# Mutating a nanobody against a MOSC domain-containing protein

The target was a MOSC domain-containing protein from Wenzhouxiangella sp.

Target sequence: MLKYVSLLETRAGGGSRQTGARLKDDGTILIEGHDLGPGVDVFLGAGMTEYEWALSIKPPGVRALKMALACDDDVLAALGQRFSGDASADLQPFLDSNDVPYEFWSRLGE

Starting nanobody, numbered sequentially along the chain: QVQLVESGGGSVQAGGSLRLSCAASGVILNLVLMGWFRQAPGKQREFVAAISIHEGTTYYADSVKGRFTITRDNAKNTMYLQMDSLKPEDTAVYYCNAATKYVGRPFEHYWGQGTQVTVSS

Folding the sequences together gives this model.
């Protein structure tokens, strides 16, 4: 059973984007990402070049996620198969459409 | 659909103070950042100040550091810009902005209608 899966890893335009999913010991799935580079400066002139984020799905939400994926065992493998590369943009809408609860956190930096 | 409404603009003499408010009408899902921009006649819109939603970290343009303070009232979903030691060059229309981000998608921006700030000599 996977404990980690990479969903997105790209380098372009002087920056990088990374997204992955981890299964924690308490059964929580943590989906997290780290974007670097000039494309992060969403308030032009603020000087932001780093964006970190995390999406936390606790065990009741993991059960809902497994039901939505029709997955009985390796949930990270299922996530990797469906939501890698460009398809990673569909993950959060999929959670919303299937009422999978999660907590979201983010940080912008220089 | 989210609407941002600015208030608190007006006219003051140089050295005076104003406090701008920006209220969001409704829940902004995946909100990451809120901030203020301004545009003087004949100039490009420029960044003034921003506050991150989850950490409360503040950012300021060099031209306003030490004079302007951005804060947010989480309970009221309202952002404020306290403007002290105002100068004639601060005269502009001030716009509220909210930035949202879904994972794997571009940032999206919501803008208010703007509020006029006029600083006389």
């Amino acid at each position: 059973m996977l404990k980690y899966v990479s969903l997105l890893e790209t380098r372009a335009g002087g920056g990088s984007r990374q997204t992955g999913a981890r299964l924690k010991d308490d059964g929580t799935i943590l989906i997290e990402g780290h974007d670097l580079g000039p494309g992060v400066d969403v308030f032009l002139g603020a000087g932001m070049t780093e964006y970190e984020w995390a999406l936390s799905i606790k065990p009741p939400g993991v059960r809902a996620l497994k039901m939505a994926l029709a997955c009985d065992d390796d949930v990270l493998a299922a996530l990797g198969q469906r939501f890698s590369g460009d398809a990673s943009a569909d993950l959060q809408p999929f959670l919303d459409s299937n009422d999978v609860p999660y907590e979201f956190w983010s940080r912008l930096g220089e | 659909q989210v609407q941002l409404v600015e208030s608190g603009g007006g006219s003051v003499q140089a050295g005076g103070s104003l406090r701008l408010s920006c209220a969001a009408s409704g829940v902004i899902l995946n909100l990451v950042l809120m901030g203020w921009f301004r545009q003087a006649p004949g100039k490009q819109r420029e960044f003034v100040a921003a506050i991150s939603i989850h950490e409360g970290t503040t950012y300021y343009a060099d031209s306003v550091k030490g004079r302007f303070t951005i804060t947010r009232d989480n309970a009221k979903n309202t952002m404020y810009l306290q403007m002290d030691s105002l100068k004639p060059e601060d005269t502009a229309v001030y716009y509220c902005n909210a930035a949202t981000k879904y994972v794997g998608r571009p940032f999206e921006h919501y803008w208010g209608q703007g509020t006029q700030v006029t600083v006389s000599s």

All structures and binding changes described here were computed predictions, unconfirmed by measurement.

## Trial 1

Leu33Arg, Asn97Glu, Val103Gly and Phe107Asp were made in the starting nanobody, the first reference. Leu33 (CDR1) and Asn97 (CDR3) lay against target Phe43. Also in CDR3, Val103 touched target Trp53, Leu55 and Gln92, while Phe107 met Val42 and Tyr51.

The variant ranked far lower and had no reliable pose. Placing charges against hydrophobic surface while deleting the valine side chain was probably costly.

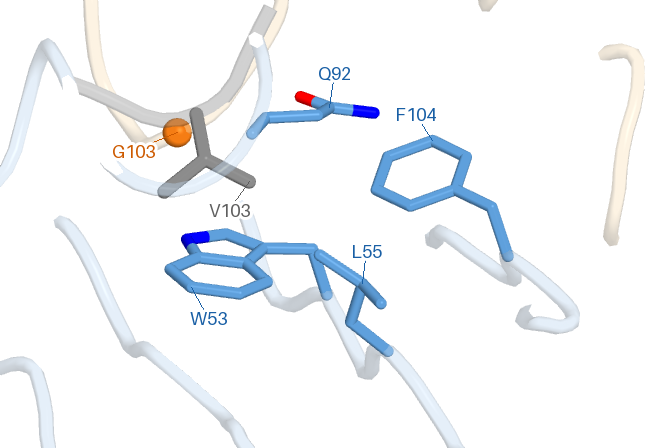
Val103Gly on the reference pose near Trp53, Leu55 and Gln92, with the old side chain gray, the new orange and target residues blue. The close-ups each come from a single predicted structure, whose polar contacts are dashed; the text follows the consensus of the predictions, so the two can differ.

## Trial 2

Leu33Asp and Ala50Phe (CDR2) changed two residues touching target Phe43, while Phe107Tyr added a hydroxyl to the ring beside target Val42 and Tyr51.

This combination ranked lower. Its placement was uncertain, but a carboxylate and a bulky ring may both have fitted poorly against Phe43.

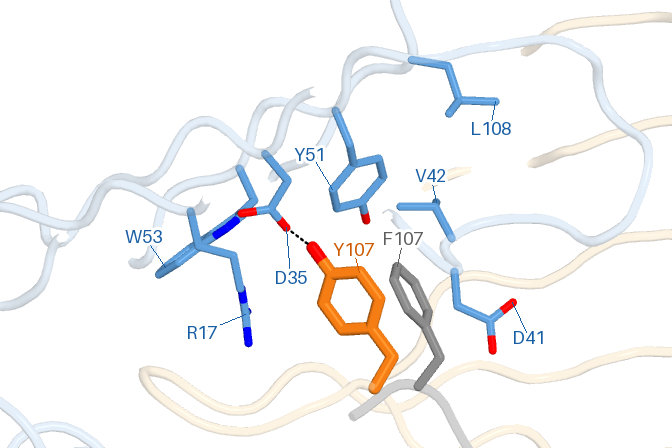
Phe107Tyr near target Val42 and Tyr51.

## Trial 3

Glu55Arg and Tyr59Asn in CDR2 accompanied Asn97Leu. Glu55 had touched target Trp105 and Arg107, Tyr59 had hydrogen-bonded to the target's Leu108 backbone, and Asn97 had met Phe43.

The ranking was about level, so the reference stayed. In a shifted pose, Arg55 kept target Trp105, Asn59 lost the hydrogen bond and Leu97 touched Phe43. Gains and losses elsewhere may have cancelled out.

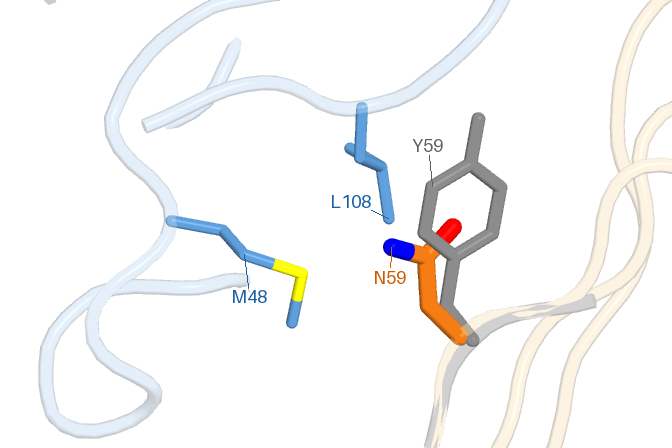
Tyr59Asn near target Met48 and Leu108, with the old binder laid onto the new pose.

## Trial 4

Asn30Gln (CDR1), His54Trp (CDR2), Tyr59Arg and Gly104Trp (CDR3) came together. His54 had hydrogen-bonded to target Ser106 and Tyr59 to the Leu108 backbone, whereas Asn30 and Gly104 only grazed the target.

The design ranked lower, without a dependable pose. Two large indoles may have crowded the interface and disrupted the histidine's bonds.

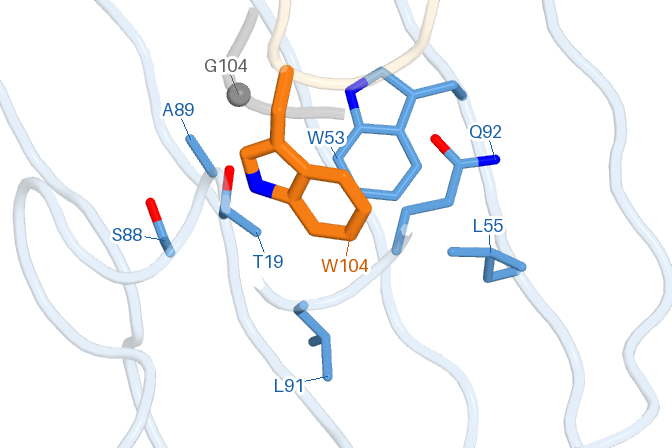
Gly104Trp near target Thr19, Trp53, Ser88 and Ala89.

## Trial 5

Ala99Gln, Arg105Leu, Phe107Val and His109Asp all lay in CDR3. Ala99 had skimmed target Phe43, and Phe107 had rested on Val42 and Tyr51. Arg105 and His109 had hydrogen-bonded to the target backbone at Ala89 and Val42, respectively.

Ranking far higher, this variant became the reference. Gln99 hydrogen-bonded to target Tyr51, Leu105 sat against Ala89, Val107 touched Asp35, Val40 and Tyr51, and Asp109 made little contact. The binder's unchanged Lys101 gained a salt bridge to target Asp35. Smaller side chains perhaps let the loop settle into these polar pairings, though no mutation was tested alone.

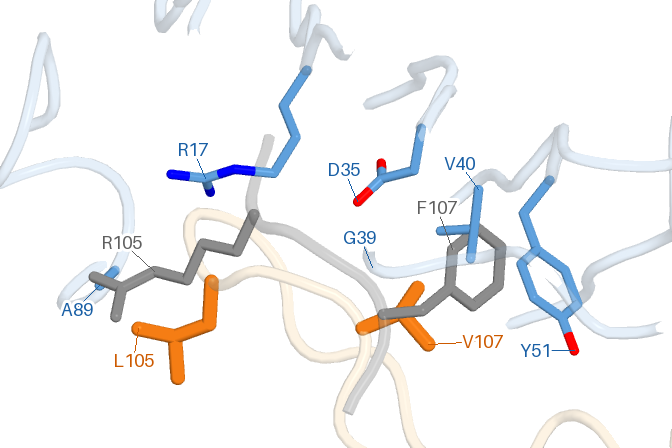
Phe107Val and Arg105Leu near target Asp35, Val40, Tyr51 and Ala89, with the old binder laid onto the new pose.

## Trial 6

Gln99Ser shortened the partner of target Tyr51, Lys101Gln neutralized the partner of Asp35, and Leu105Ile moved the branch point of the side chain on Ala89.

The result ranked far lower, and no pose could be trusted. Glutamine could not form the salt bridge, and serine was probably too short to reach Tyr51.

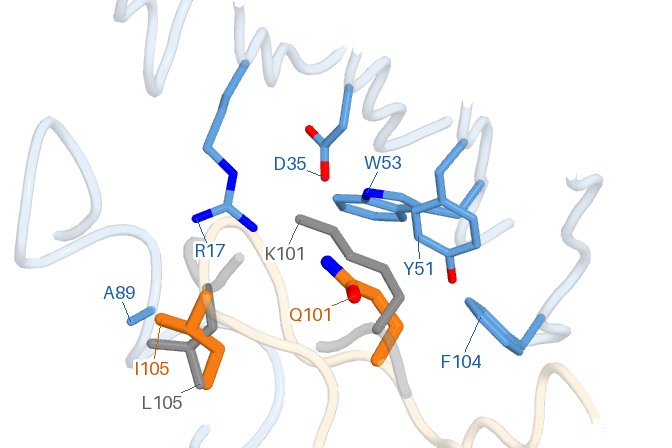
Lys101Gln and Leu105Ile near target Arg17, Asp35, Trp53 and Ala89.

## Trial 7

Leu29Gln (CDR1), Thr57Asn (CDR2) and Thr100Val (CDR3) replaced residues that had no lasting contact with the target.

The trio ranked higher and was carried forward as the reference. Gln29 lay against the target's Tyr102 and hydrogen-bonded to it, while binder Asn30 and Val32 gained contact with target Phe104. The new amide bond was a plausible contributor, although Asn57 and Val100, still off the interface, could have influenced loop shape.

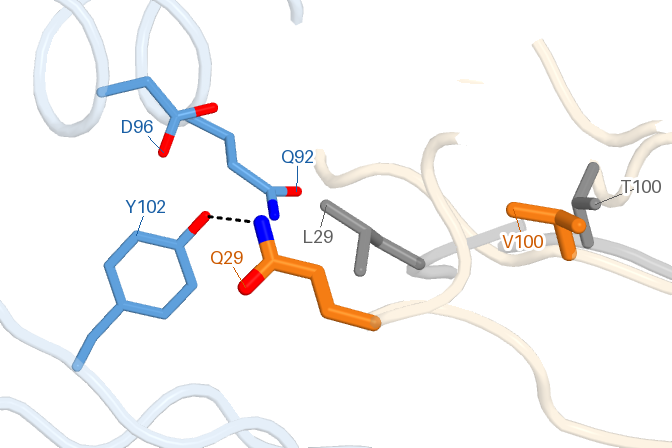
Leu29Gln and Thr100Val, with target Gln92, Asp96 and Tyr102.

## Trial 8

Leu31Arg (CDR1), Leu33Gln, Tyr59Arg and Gly104Ala were combined. Leu31 had brushed target Phe104 and Ser106, Leu33 had touched Phe43, and Tyr59 had met Leu108. The backbone of Gly104 had hydrogen-bonded to target Arg17.

These mutations ranked far lower. Gln33 and Arg59 found target Leu44, and Ala104 met Ser88 and Ala89 but lost the Arg17 bond. Both Gln33 and framework Phe37 were now off target Phe43, suggesting that the new contacts were poor compensation for that hydrophobic packing.

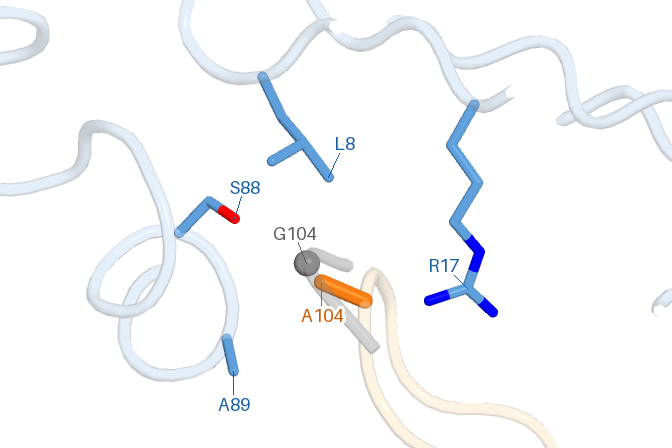
Gly104Ala near target Arg17, Ser88 and Ala89.

## Trial 9

Asn30Ser, Glu55Ser, Tyr102Thr (CDR3) and Gly104Asp came next. Asn30 had hydrogen-bonded to target Gln92, which the binder's Tyr102 only grazed. Glu55 had touched target Arg107, and Gly104 had bonded to Arg17.

With a far lower rank, the variant also lacked a credible pose. The serines may have fallen short of their partners, and aspartate, despite the nearby arginine, may not have fitted in glycine's place.

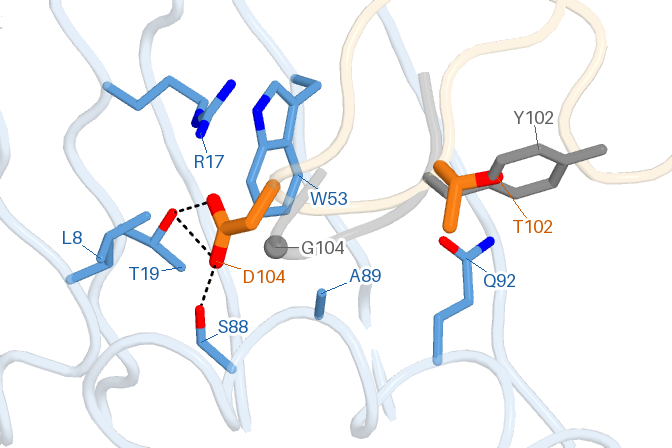
Gly104Asp and Tyr102Thr near target Arg17, Ser88, Ala89 and Gln92.

## Trial 10

Gln99Ala, Leu105Arg and Val107Phe restored three starting residues while keeping Asp109. The outgoing side chains had touched target Val42 and Tyr51, Ala89, and Val40 and Tyr51, respectively.

The reversion ranked far lower and could not be placed reliably. This suggested that at least one of the three mattered, and that Asp109 alone did not explain the gain in trial 5.

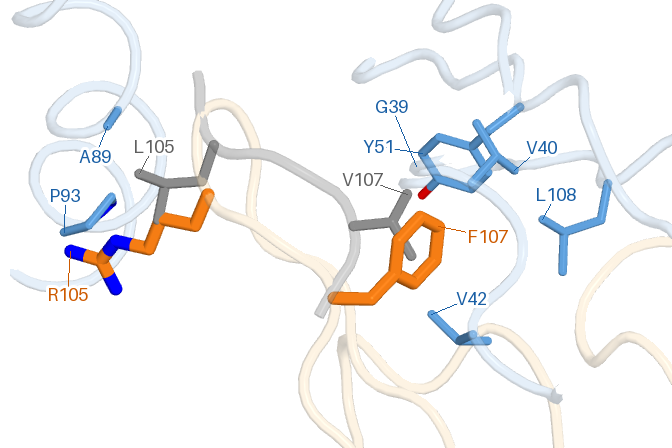
Val107Phe and Leu105Arg near target Val40, Val42, Tyr51 and Ala89.

## Trial 11

Asn30Thr altered a partner of target Gln92, Tyr59Phe removed a hydroxyl beside Leu108, and Val103Phe enlarged the side chain on Trp53 and Gln92.

The set ranked far lower. Thr30 kept its contacts, Phe59 moved to target Met48, and Phe103 additionally reached Leu55 and Leu91. However, binder Gln99 lost its bond to Tyr51, and Lys101 its packing against Asp35. The larger ring may have displaced CDR3, gaining local contact at its neighbors' expense.

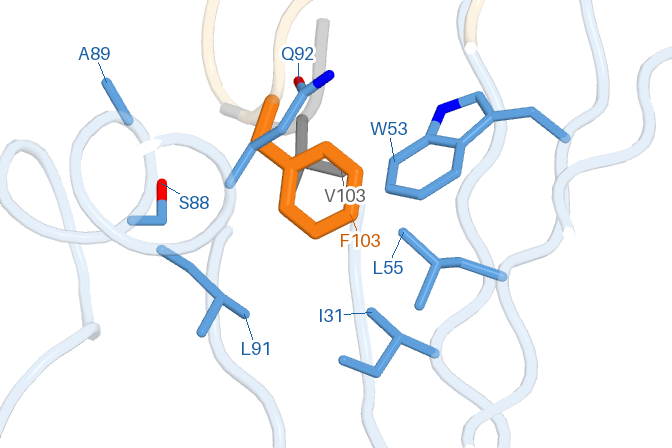
Val103Phe near target Trp53, Leu55, Leu91 and Gln92.

## Trial 12

Leu33Trp and Tyr59His changed residues on target Phe43 and Leu108. Leu105Glu and Val107Glu put acids where aliphatic groups had met target Ala89, Val40 and Tyr51.

This design ranked far lower, its pose unresolved. Burying carboxylates is expensive, and Glu107 might also have been repelled by target Asp35.

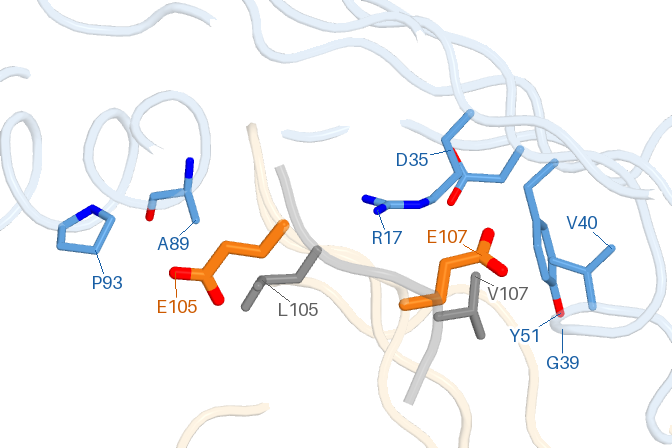
Val107Glu and Leu105Glu on the reference pose, near target Asp35, Val40, Tyr51 and Ala89.

## Trial 13

Leu31Pro and Tyr102Phe replaced binder residues in light contact with target Phe104, Ser106 and Gln92. Leu105Ala trimmed the side chain on target Ala89.

The outcome was a lower rank. Pro31 and Phe102 remained peripheral, Ala105 lost Ala89, and binder Phe37 left target Val42 and Phe43. Alanine was perhaps too small, though proline could also have distorted CDR1.

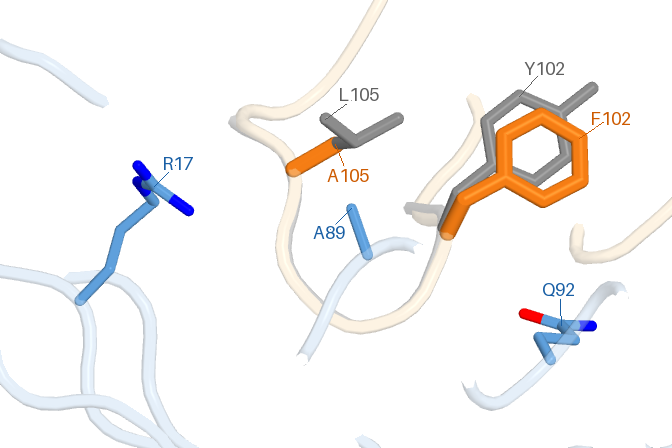
Leu105Ala and Tyr102Phe near target Arg17, Ala89 and Gln92.

## Trial 14

Asn30Thr, Leu31Asp, His54Phe and Gly104Lys were introduced together. Asn30 had bonded to target Gln92, Gly104 to Arg17, and His54 to Phe104 and Ser106, both of which Leu31 skimmed.

The variant ranked far lower and yielded no convincing pose. Phenylalanine could not reproduce histidine's side-chain hydrogen bonds, and Lys104 probably brought unwelcome charge toward target Arg17.

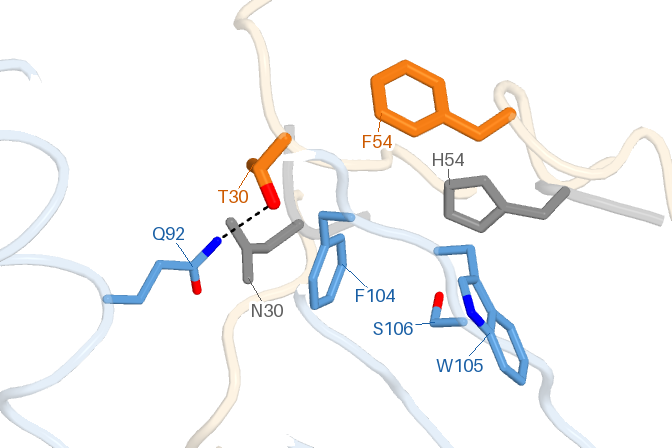
His54Phe and Asn30Thr near target Gln92, Phe104, Trp105 and Ser106.

## Trial 15

Tyr102Arg changed a binder residue at the fringe of target Gln92. Leu105Phe and Val107Ile enlarged those on target Ala89 and on Val40 and Tyr51.

The variant ranked roughly even with the reference, which was retained. Arg102 stayed marginal, Phe105 kept Ala89, and Ile107 kept Tyr51 but lost Val40. Preserving hydrophobic character apparently sufficed, while extra size brought no evident benefit.

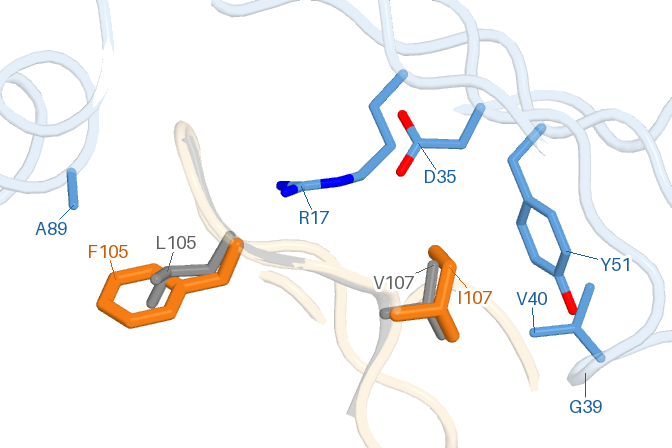
Val107Ile and Leu105Phe near target Val40, Tyr51 and Ala89.

## Trial 16

Gly104Tyr and Pro106Val replaced two CDR3 residues contacting target Arg17, and Val107Pro replaced the one on Val40 and Tyr51.

These changes ranked far lower, leaving the pose in doubt. Losing glycine's flexibility and moving a proline probably altered the loop's backbone.

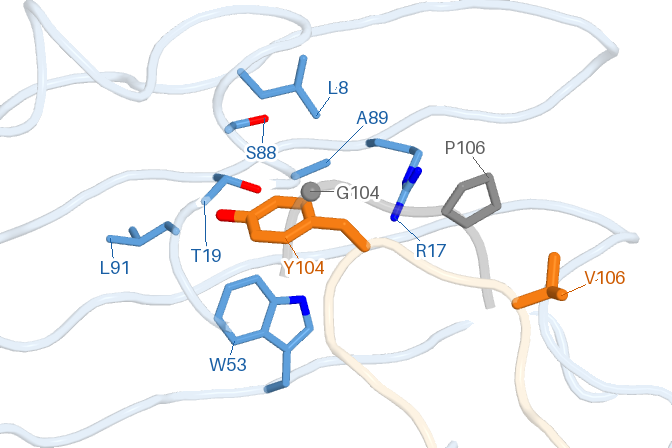
Gly104Tyr and Pro106Val near target Arg17, Trp53, Ser88 and Ala89.

## What the predictions favor

The best design came from trial 7 and ranked far higher than the start, with a confidently modelled interface. It carried Leu29Gln, Thr57Asn, Ala99Gln, Thr100Val, Arg105Leu, Phe107Val and His109Asp.

Final sequence: QVQLVESGGGSVQAGGSLRLSCAASGVIQNLVLMGWFRQAPGKQREFVAAISIHEGNTYYADSVKGRFTITRDNAKNTMYLQMDSLKPEDTAVYYCNAQVKYVGLPVEDYWGQGTQVTVSS

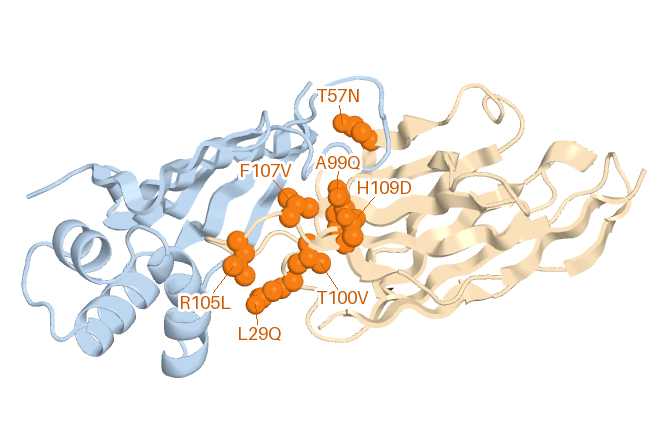
The final complex, with the target pale blue, the binder pale orange and the mutated side chains as orange spheres.

Because mutations always came in groups, preferences at single positions remain inferences. In CDR3, the predictions favor Gln99 bonding to target Tyr51, Lys101 pairing with Asp35, a compact Val103 on Trp53, and Gly104 beside Arg17. Hydrophobic side chains suit binder positions 105 (leucine or phenylalanine) and 107 (valine or isoleucine).

Elsewhere, they favor covering target Phe43 with Leu33, Phe37 and Phe47, and keeping hydrogen-bonding side chains: His54 for target Ser106, Asn30 for Gln92, and Gln29 for target Tyr102. They argue against charges on the hydrophobic patches, replacing Gly104, and added bulk that costs CDR3 its contacts with target Tyr51 and Asp35.